The target was a DsrE family protein from Archaea, whose sequence may cover only one domain of it. The binder was an antibody Fv made of a heavy-chain variable domain (VH) and a light-chain variable domain (VL), each numbered sequentially along the chain shown.

Target sequence: MAEDVLIVLNDAPYGTEKSYNGLRLAITLQARSNSVKVFLMADSVSCGLPKQETPPGYYNIGEMLERVLAKGGRVAACGSCMKARGLTVEGLVKGIEQGSMALLSEWTEKCGKIHSF

Starting design: VH: DVQLQESGPSLVKPSQTLSLTCSVTGDSIRFFELSWIRKFPGNRLEYMGFVYHDGETYYNPSLKSRISITRDTSKNQYYLDLNSVTTEDTATYYCANKDLEYWGQGTLVTVSA VL: DIVLTQSPATLSVTPGNSVSLSCRASQSIGKALHWYQQKSHESPRLLIKYADRSMSGIPSRFSGSGSGTDFTLSINSVETEDFGMYFCQQDFDTSPTFGGGTKLEIK

In silico complex, binder last:
Amino acid sequence: MAEDVLIVLNDAPYGTEKSYNGLRLAITLQARSNSVKVFLMADSVSCGLPKQETPPGYYNIGEMLERVLAKGGRVAACGSCMKARGLTVEGLVKGIEQGSMALLSEWTEKCGKIHSF
Amino acid sequence: DVQLQESGPSLVKPSQTLSLTCSVTGDSIRFFELSWIRKFPGNRLEYMGFVYHDGETYYNPSLKSRISITRDTSKNQYYLDLNSVTTEDTATYYCANKDLEYWGQGTLVTVSA
Amino acid sequence: DIVLTQSPATLSVTPGNSVSLSCRASQSIGKALHWYQQKSHESPRLLIKYADRSMSGIPSRFSGSGSGTDFTLSINSVETEDFGMYFCQQDFDTSPTFGGGTKLEIK
Repeated sequence: MAEDVLIVLNDAPYGTEKSYNGLRLAITLQARSNSVKVFLMADSVSCGLPKQETPPGYYNIGEMLERVLAKGGRVAACGSCMKARGLTVEGLVKGIEQGSMALLSEWTEKCGKIHSF
Repeated sequence: DVQLQESGPSLVKPSQTLSLTCSVTGDSIRFFELSWIRKFPGNRLEYMGFVYHDGETYYNPSLKSRISITRDTSKNQYYLDLNSVTTEDTATYYCANKDLEYWGQGTLVTVSA
Repeated sequence: DIVLTQSPATLSVTPGNSVSLSCRASQSIGKALHWYQQKSHESPRLLIKYADRSMSGIPSRFSGSGSGTDFTLSINSVETEDFGMYFCQQDFDTSPTFGGGTKLEIK
């Protein structure tokens, strides 16, 4: 039976490698037939912004989130964290859900393994 | 802009090691991640492996005992070594970025006695 | 390994007609399916990523569809520059694989 894994991201993209490594783990887990949920908190809500452009060949946080979604993962962004930063879920990559502490609690209860970055 | 170019010998004898270089030119490649792919006669493509920007590698299990992907970040070069080649390793070898969007021109390597 | 089966192996078409190329995966891969064109003596060119997202600069006559196991590349009103090989590729798992290709040729 495949594992159901929750990955919580906290850091802004490109300021550290924490969000990159969290998404790398998510994608690698999906490649091993695990179910993945990614919850964006605090500054990491900006990982979900569309039209991120990195130098050609560099990793791209937005592309990595799109890959998680394309491989059947779920991604949610904390609603109050977005509001505090002037963001809305409609302004993020399509497929990202608006998250809440209630949703994070539900995912925490249902997922067998949890990593925070 | 980033440009990828493969280089190395076009002819390798059976049982030798095939060694290729991919040179990456353009802006900083600090977080660049690279893949090697080959195309056999008859148009079959095979993914060989990749290297993350921190140097960790993944290898196709069918090649795992024979393949090594390394890099020299000071030269912006990536290297493919394939040991103990046979004529079945005759192919056009490509380097590309990890997402396979930017490809080099490819280099034909023939394995022949 | 996830096997991608492309059909037909060869597709002969008169320019101006529309065609569909099939790619079937041996297991569900969500939308982690990508389409490439390769003309003679050229490197592969990424046309469509994630089953249905066209890359910048790709003519609108190319479109992709599907999810799970069955995927289609459609070319509306084939032009002479479209002849060549077409490959699907998955990166759902750690070991990406390619389909065997469909050769699109002039009828």

In the starting design, VH lay over the target loop from Pro55 to Tyr59 and the nearby helix residues Tyr20 and Arg24. VH Phe31 and Phe32, in CDR-H1, rested against this loop, while VH Asp54 and Glu56, in CDR-H2, formed salt bridges with target Arg24. VL covered a second helix, where VL Tyr50, Arg53 and Asp91 met target Glu63, Glu66, Arg67 and Ala70, and VL Phe92 reached target Lys71.

Structures and binding outcomes alike were computed, the latter scored from the modelled complexes; nothing was measured. Each design below was compared with the running best at that point.

### VH D99N

Predicted binding change for VH D99N: an increase, so the mutation was carried forward. VH Asp99, in CDR-H3, had formed a salt bridge with target Arg67 but also sat near target Glu63, which carries the same negative charge. The new Asn99 hydrogen-bonded to both target residues. A likely reason is that the neutral amide removed the repulsion from Glu63 while still engaging Arg67. VL Tyr50 also gained a hydrogen bond to Arg67, whereas VH Phe31 lost its contact with target Glu17.

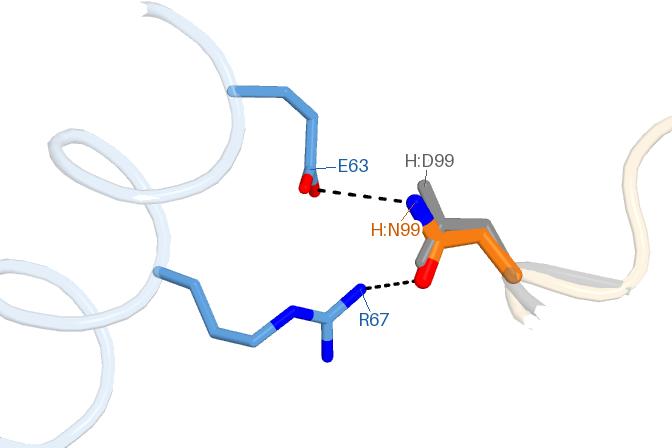
VH D99N beside target Glu63 and Arg67, with the old side chain in gray, the new one in orange and the target's residues in blue. Dashes in these pictures mark polar contacts in a single prediction; the text follows the consensus of the predictions, so the two can differ.

### VH D54S+N99T

Once VH D54S+N99T was introduced, the binder was predicted to become a much weaker binder, and the running best stood. VH Asp54, in CDR-H2, lost its salt bridge with target Arg24, as serine carries no charge to offer it. VH Asn99 had been hydrogen-bonded to target Glu63 and Arg67; the shorter Thr99 held neither. Further hydrogen bonds disappeared between CDR-H1 and the target loop, at Tyr58 and Gly57. The loss of polar partners probably mattered, but the design did not show how much each mutation contributed.

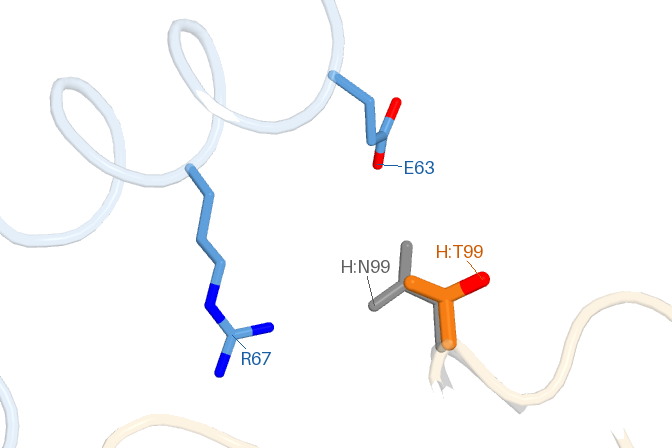
The N99T mutation from VH D54S+N99T, shown with target Glu63 and Arg67.

### VH D27A

Modelled effect of VH D27A on target engagement: reduced relative to the running best, which was kept. VH Asp27, at the start of CDR-H1, had only light contact with target Pro55 and Tyr58. Alanine settled more firmly against Tyr58, yet two contacts vanished elsewhere: VH Phe31 with target Tyr59, and VL Tyr50 with target Glu66. Those losses may have outweighed the local gain, although the contacts did not show why so small a change would reach across to VL.

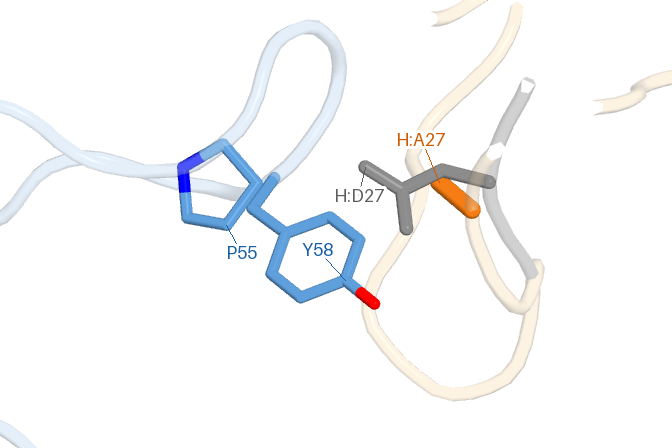
VH D27A near target Pro55 and Tyr58.

### VH Y52K

With VH Y52K, affinity for the target would probably decrease, and the mutation was not kept. VH Tyr52, in CDR-H2, had laid its aromatic ring against target Arg24. Lysine made no lasting contact there, plausibly because its positive charge was unwelcome beside that of Arg24. The binder also shifted on the target. VH Arg30 gained a salt bridge with target Glu17, but VH Glu33 lost its hydrogen bonds to target Tyr20 and Gly57.

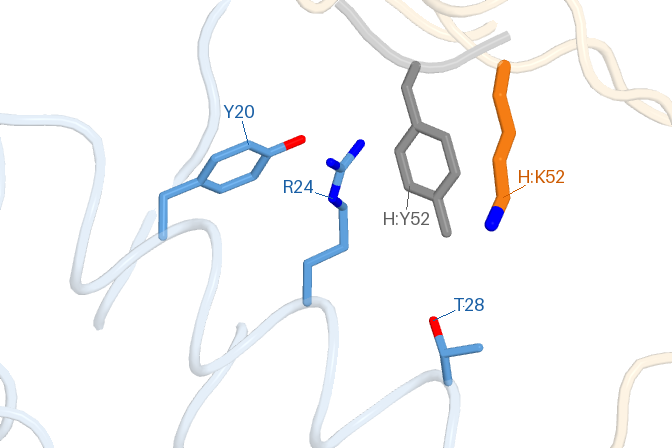
VH Y52K with target Tyr20, Arg24 and Thr28.

### VH I29L

Predicted binding change for VH I29L: an increase, and this design became the running best. VH Ile29, in CDR-H1, had not touched the target, and Leu29 only grazed target Gly57. The larger differences were next door, where VH Ser28 now rested against target Pro55 and Tyr58 and paired backbone to backbone with Tyr58. VH Glu33 lost its hydrogen bonds to target Tyr20 and Gly57. Since both side chains are hydrophobic and similar in size, the benefit was probably indirect, through the shape of the loop.

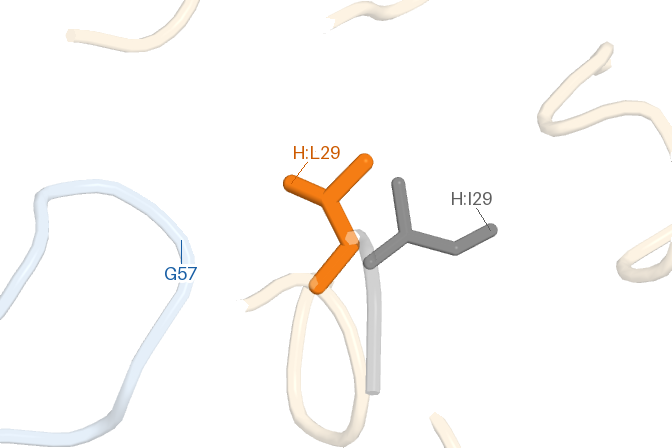
VH I29L near target Gly57.

### VL G30Y

Once VL G30Y was introduced, the binder was predicted to become a tighter binder, and the mutation was carried forward. VL Gly30, in CDR-L1, has no side chain and had merely brushed target Ala70. Tyr30 lay against target Lys71 and Gly72 instead, extending the VL contact past the end of the helix. The added aromatic surface, which can sit well beside a lysine side chain, is the likely source of the gain.

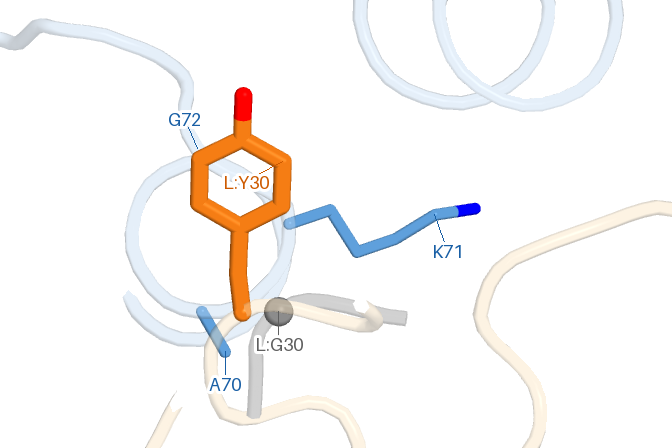
VL G30Y with target Ala70, Lys71 and Gly72.

### VH R30G

Modelled effect of VH R30G on target engagement: comparable to the running best, which was left unchanged. In the running best, VH Arg30, in CDR-H1, formed a salt bridge with target Glu17. Glycine removed it and only skimmed target Gly57. VH Ser28 also lost its contact with target Tyr58, but VH Phe31 gained a backbone-to-backbone hydrogen bond with Gly57. That new bond may have offset the losses, or the salt bridge may have been worth little to begin with.

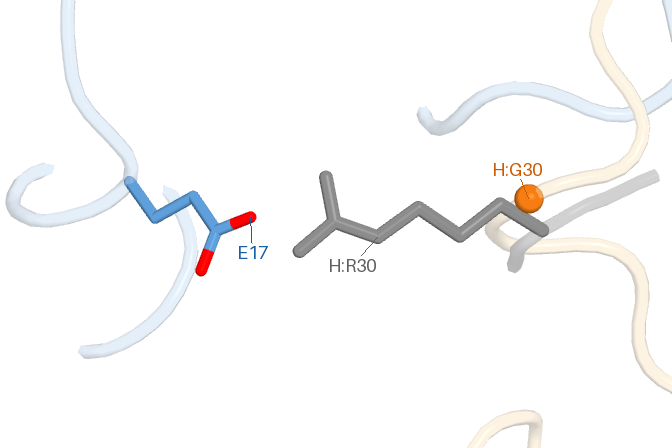
VH R30G with target Glu17.

### VH L29V

With VH L29V, affinity for the target would probably decrease, so Leu29 was retained. Both leucine and the shorter valine touched target Gly57 only lightly. The one recorded loss was the salt bridge between VH Arg30 and target Glu17. That loss alone is a poor explanation, because R30G had removed the same bridge without a predicted penalty. Valine may instead have supported CDR-H1 less well, but the contacts did not settle the matter.

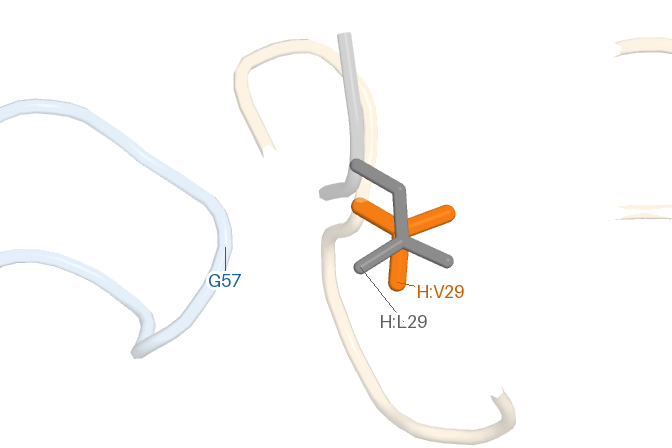
VH L29V near target Gly57.

### VL F92M+T94N

Predicted binding change for VL F92M+T94N: an increase, and both CDR-L3 mutations were carried forward. VL Phe92 had rested against target Lys71 and hydrogen-bonded to it through its own backbone; Met92 kept both interactions. VL Thr94 had lain against target Ala31, which Asn94 touched only lightly, while the neighbouring VL Asp93 took over that contact. The interface therefore changed little, and the contacts did not explain the gain or show which mutation was responsible.

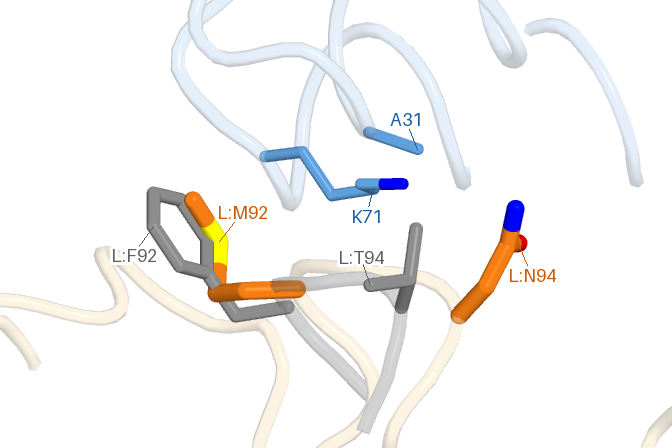
VL F92M+T94N with target Ala31 and Lys71.

### VL Y50K+R53Y

Once VL Y50K+R53Y was introduced, the binder was predicted to become a weaker binder, and the running best stood. VL Tyr50, in CDR-L2, had hydrogen-bonded to target Glu63 and Arg67 while lying against Glu66, Arg67 and Ala70. Lys50 gained salt bridges with both glutamates, but it also put a positive charge next to Arg67, a plausible drawback. VL Arg53 lost its salt bridge with target Glu66 on becoming tyrosine, which found no partner. Hydrogen bonds from VH Asn99 to Arg67 and from the VL Met92 backbone to target Lys71 went too. The two mutations were not separated.

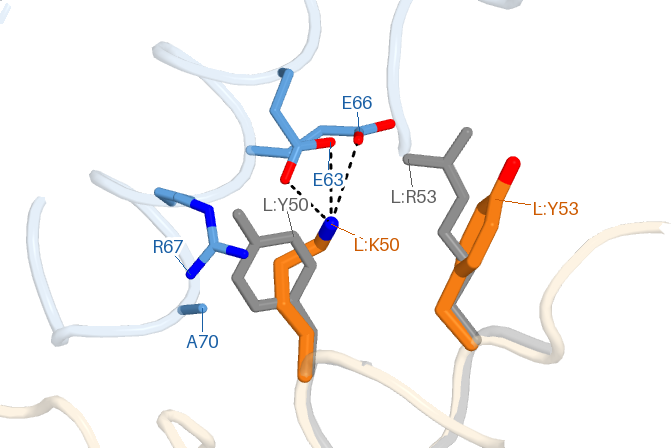
VL Y50K+R53Y with target Glu63, Glu66, Arg67 and Ala70.

### VH R30Y+F32N

Modelled effect of VH R30Y+F32N on target engagement: strongly reduced relative to the running best, which was kept. Both mutations lay in CDR-H1. Tyr30 gave up the salt bridge with target Glu17 and lay against target Pro55 and Tyr58. VH Phe32 had covered target Gly57 and paired with its backbone; Asn32 only skimmed Gly57 and Tyr58. VH Ser28 lost its hold on Pro55 and its backbone pairing with Tyr58. Replacing an aromatic ring with a small polar group at position 32 is a reasonable suspect, especially as R30G had been tolerated, but F32N was never tested alone.

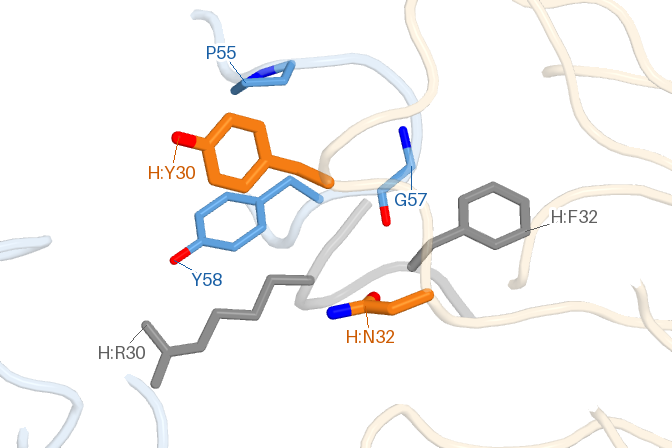
VH R30Y+F32N with target Pro55, Gly57 and Tyr58, the old binder laid onto the new pose.

### VL A32M+M92F

With VL A32M+M92F, affinity for the target would probably decrease by a large margin, and neither mutation was kept. VL Ala32, in CDR-L1, had paired backbone to backbone with target Ala70. Met32 lost that pairing, although its longer side chain reached target Arg67, Ala70 and Lys71. VL Phe92 kept the same contacts with Lys71 that Met92 had made. Around them, VH Asn99 and VL Tyr50 both lost hydrogen bonds to Arg67. The extra bulk at position 32 may have disturbed this close-fitting region, but the design did not isolate it from M92F.

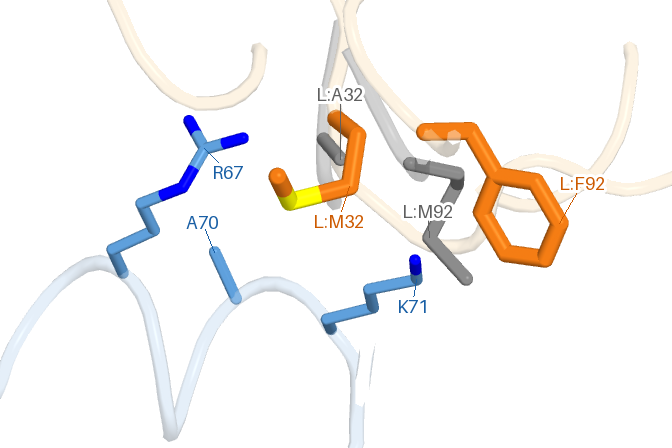
VL A32M+M92F with target Arg67, Ala70 and Lys71.

### VL K31R

Predicted binding change for VL K31R: none, so the running best was left as it was. VL Lys31, in CDR-L1, paired backbone to backbone with target Ala70 and rested against it. Arg31 did exactly the same. Both side chains are long and positively charged, and the hydrogen bond came from the backbone, so a neutral result was consistent with the contacts.

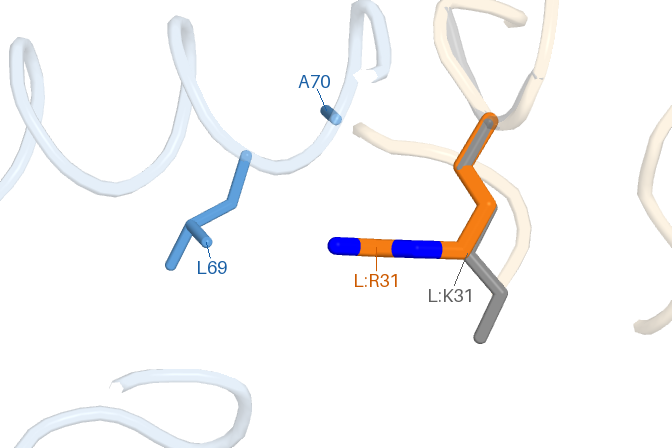
VL K31R with target Leu69 and Ala70.

### VL D91W

Once VL D91W was introduced, the binder was predicted to become a weaker binder, and Asp91 was retained. This CDR-L3 residue had formed a salt bridge with target Arg67. Tryptophan has no charge to replace it and only brushed target Lys71. VL Tyr50 lost its hydrogen bond to Arg67 as well, and VH Lys98 came near that arginine with a matching positive charge. Leaving Arg67 without its acidic partner is the likeliest cause.

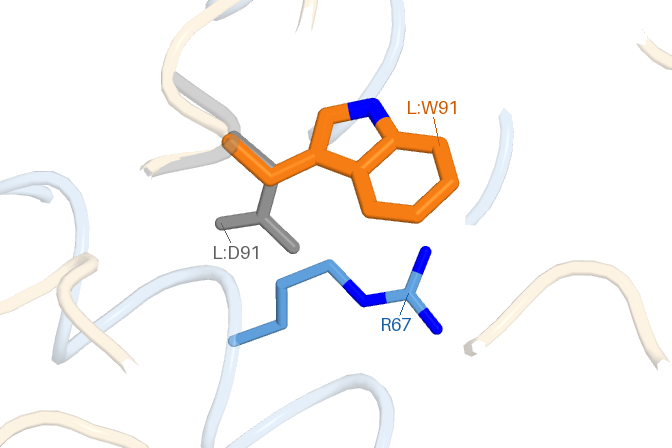
VL D91W with target Arg67.

### VH Y102F

Modelled effect of VH Y102F on target engagement: comparable to the running best, which did not change. VH Tyr102, in CDR-H3, had touched target Pro56 only lightly, and Phe102 lay against it more fully. The two rings differ by a single hydroxyl group, which had no recorded hydrogen bond to the target, so its removal probably cost little.

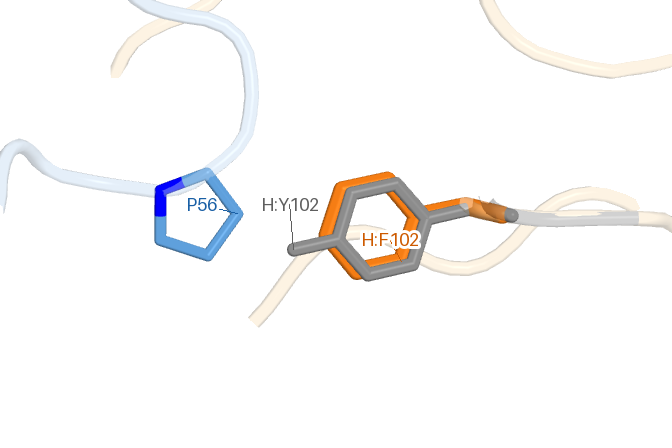
VH Y102F with target Pro56.

### VH S28R + VL R53E

With VH S28R + VL R53E, affinity for the target would probably stay put, and neither mutation was adopted. VH Arg28, in CDR-H1, still rested against target Pro55 and Tyr58 but lost the backbone pairing with Tyr58. VL Glu53, in CDR-L2, replaced a salt bridge to target Glu66 with a like charge close to it. VL Lys49 formed a new salt bridge with Glu66, which may have compensated. The separate effects remained unknown.

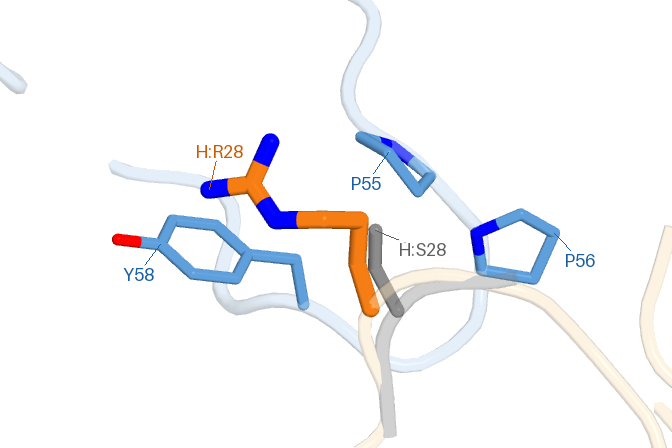
The S28R mutation from VH S28R + VL R53E, shown with target Pro55, Pro56 and Tyr58.

### The best design and what the target favored

The overall best design was the one carrying VH D99N and I29L with VL G30Y, F92M and T94N. It was predicted to bind far better than the starting design.

Final design: VH: DVQLQESGPSLVKPSQTLSLTCSVTGDSLRFFELSWIRKFPGNRLEYMGFVYHDGETYYNPSLKSRISITRDTSKNQYYLDLNSVTTEDTATYYCANKNLEYWGQGTLVTVSA VL: DIVLTQSPATLSVTPGNSVSLSCRASQSIYKALHWYQQKSHESPRLLIKYADRSMSGIPSRFSGSGSGTDFTLSINSVETEDFGMYFCQQDMDNSPTFGGGTKLEIK

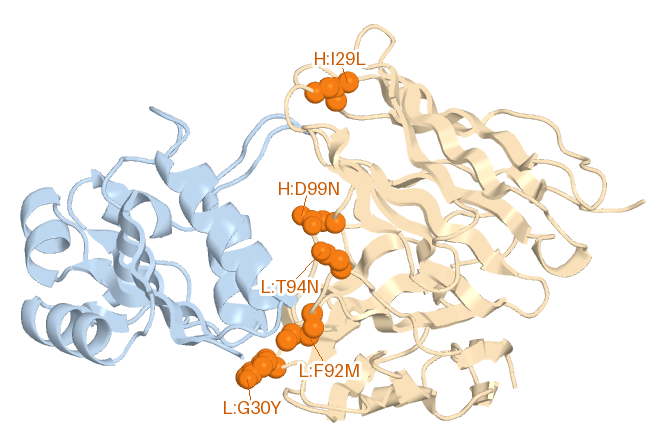
The whole final complex, with the target in pale blue, the binder in pale orange and the side chains that differ from the start as orange spheres.

The predictions favored a binder that respects the mixed charges on the target helix carrying Glu63, Glu66 and Arg67. VH position 99 suited a neutral side chain able to hydrogen-bond and long enough to reach, as asparagine was. VL position 91 called for an acid facing Arg67. VL position 50 appeared to suit tyrosine, which combines a ring with a hydrogen-bonding group; lysine fared worse there, though only in a pair.

Beyond that helix, an aromatic residue at VL position 30 was favored against Lys71 and Gly72. VL position 32 is probably best kept small, and methionine served well at VL 92, although both lessons come from paired mutations.

Over the loop from Pro55 to Tyr59, the predictions favored leucine at VH 29, aspartate at VH 27 and, less certainly, phenylalanine at VH 32. Near Arg24, VH 52 suited an aromatic side chain rather than a positive one, and an acid at VH 54 may help. VH 30, VL 31 and VH 102 tolerated the single substitutions tried, so they offer room for change. The main things to avoid were a positive charge beside Arg24, loss of the acid facing Arg67, and an acid placed close to Glu63.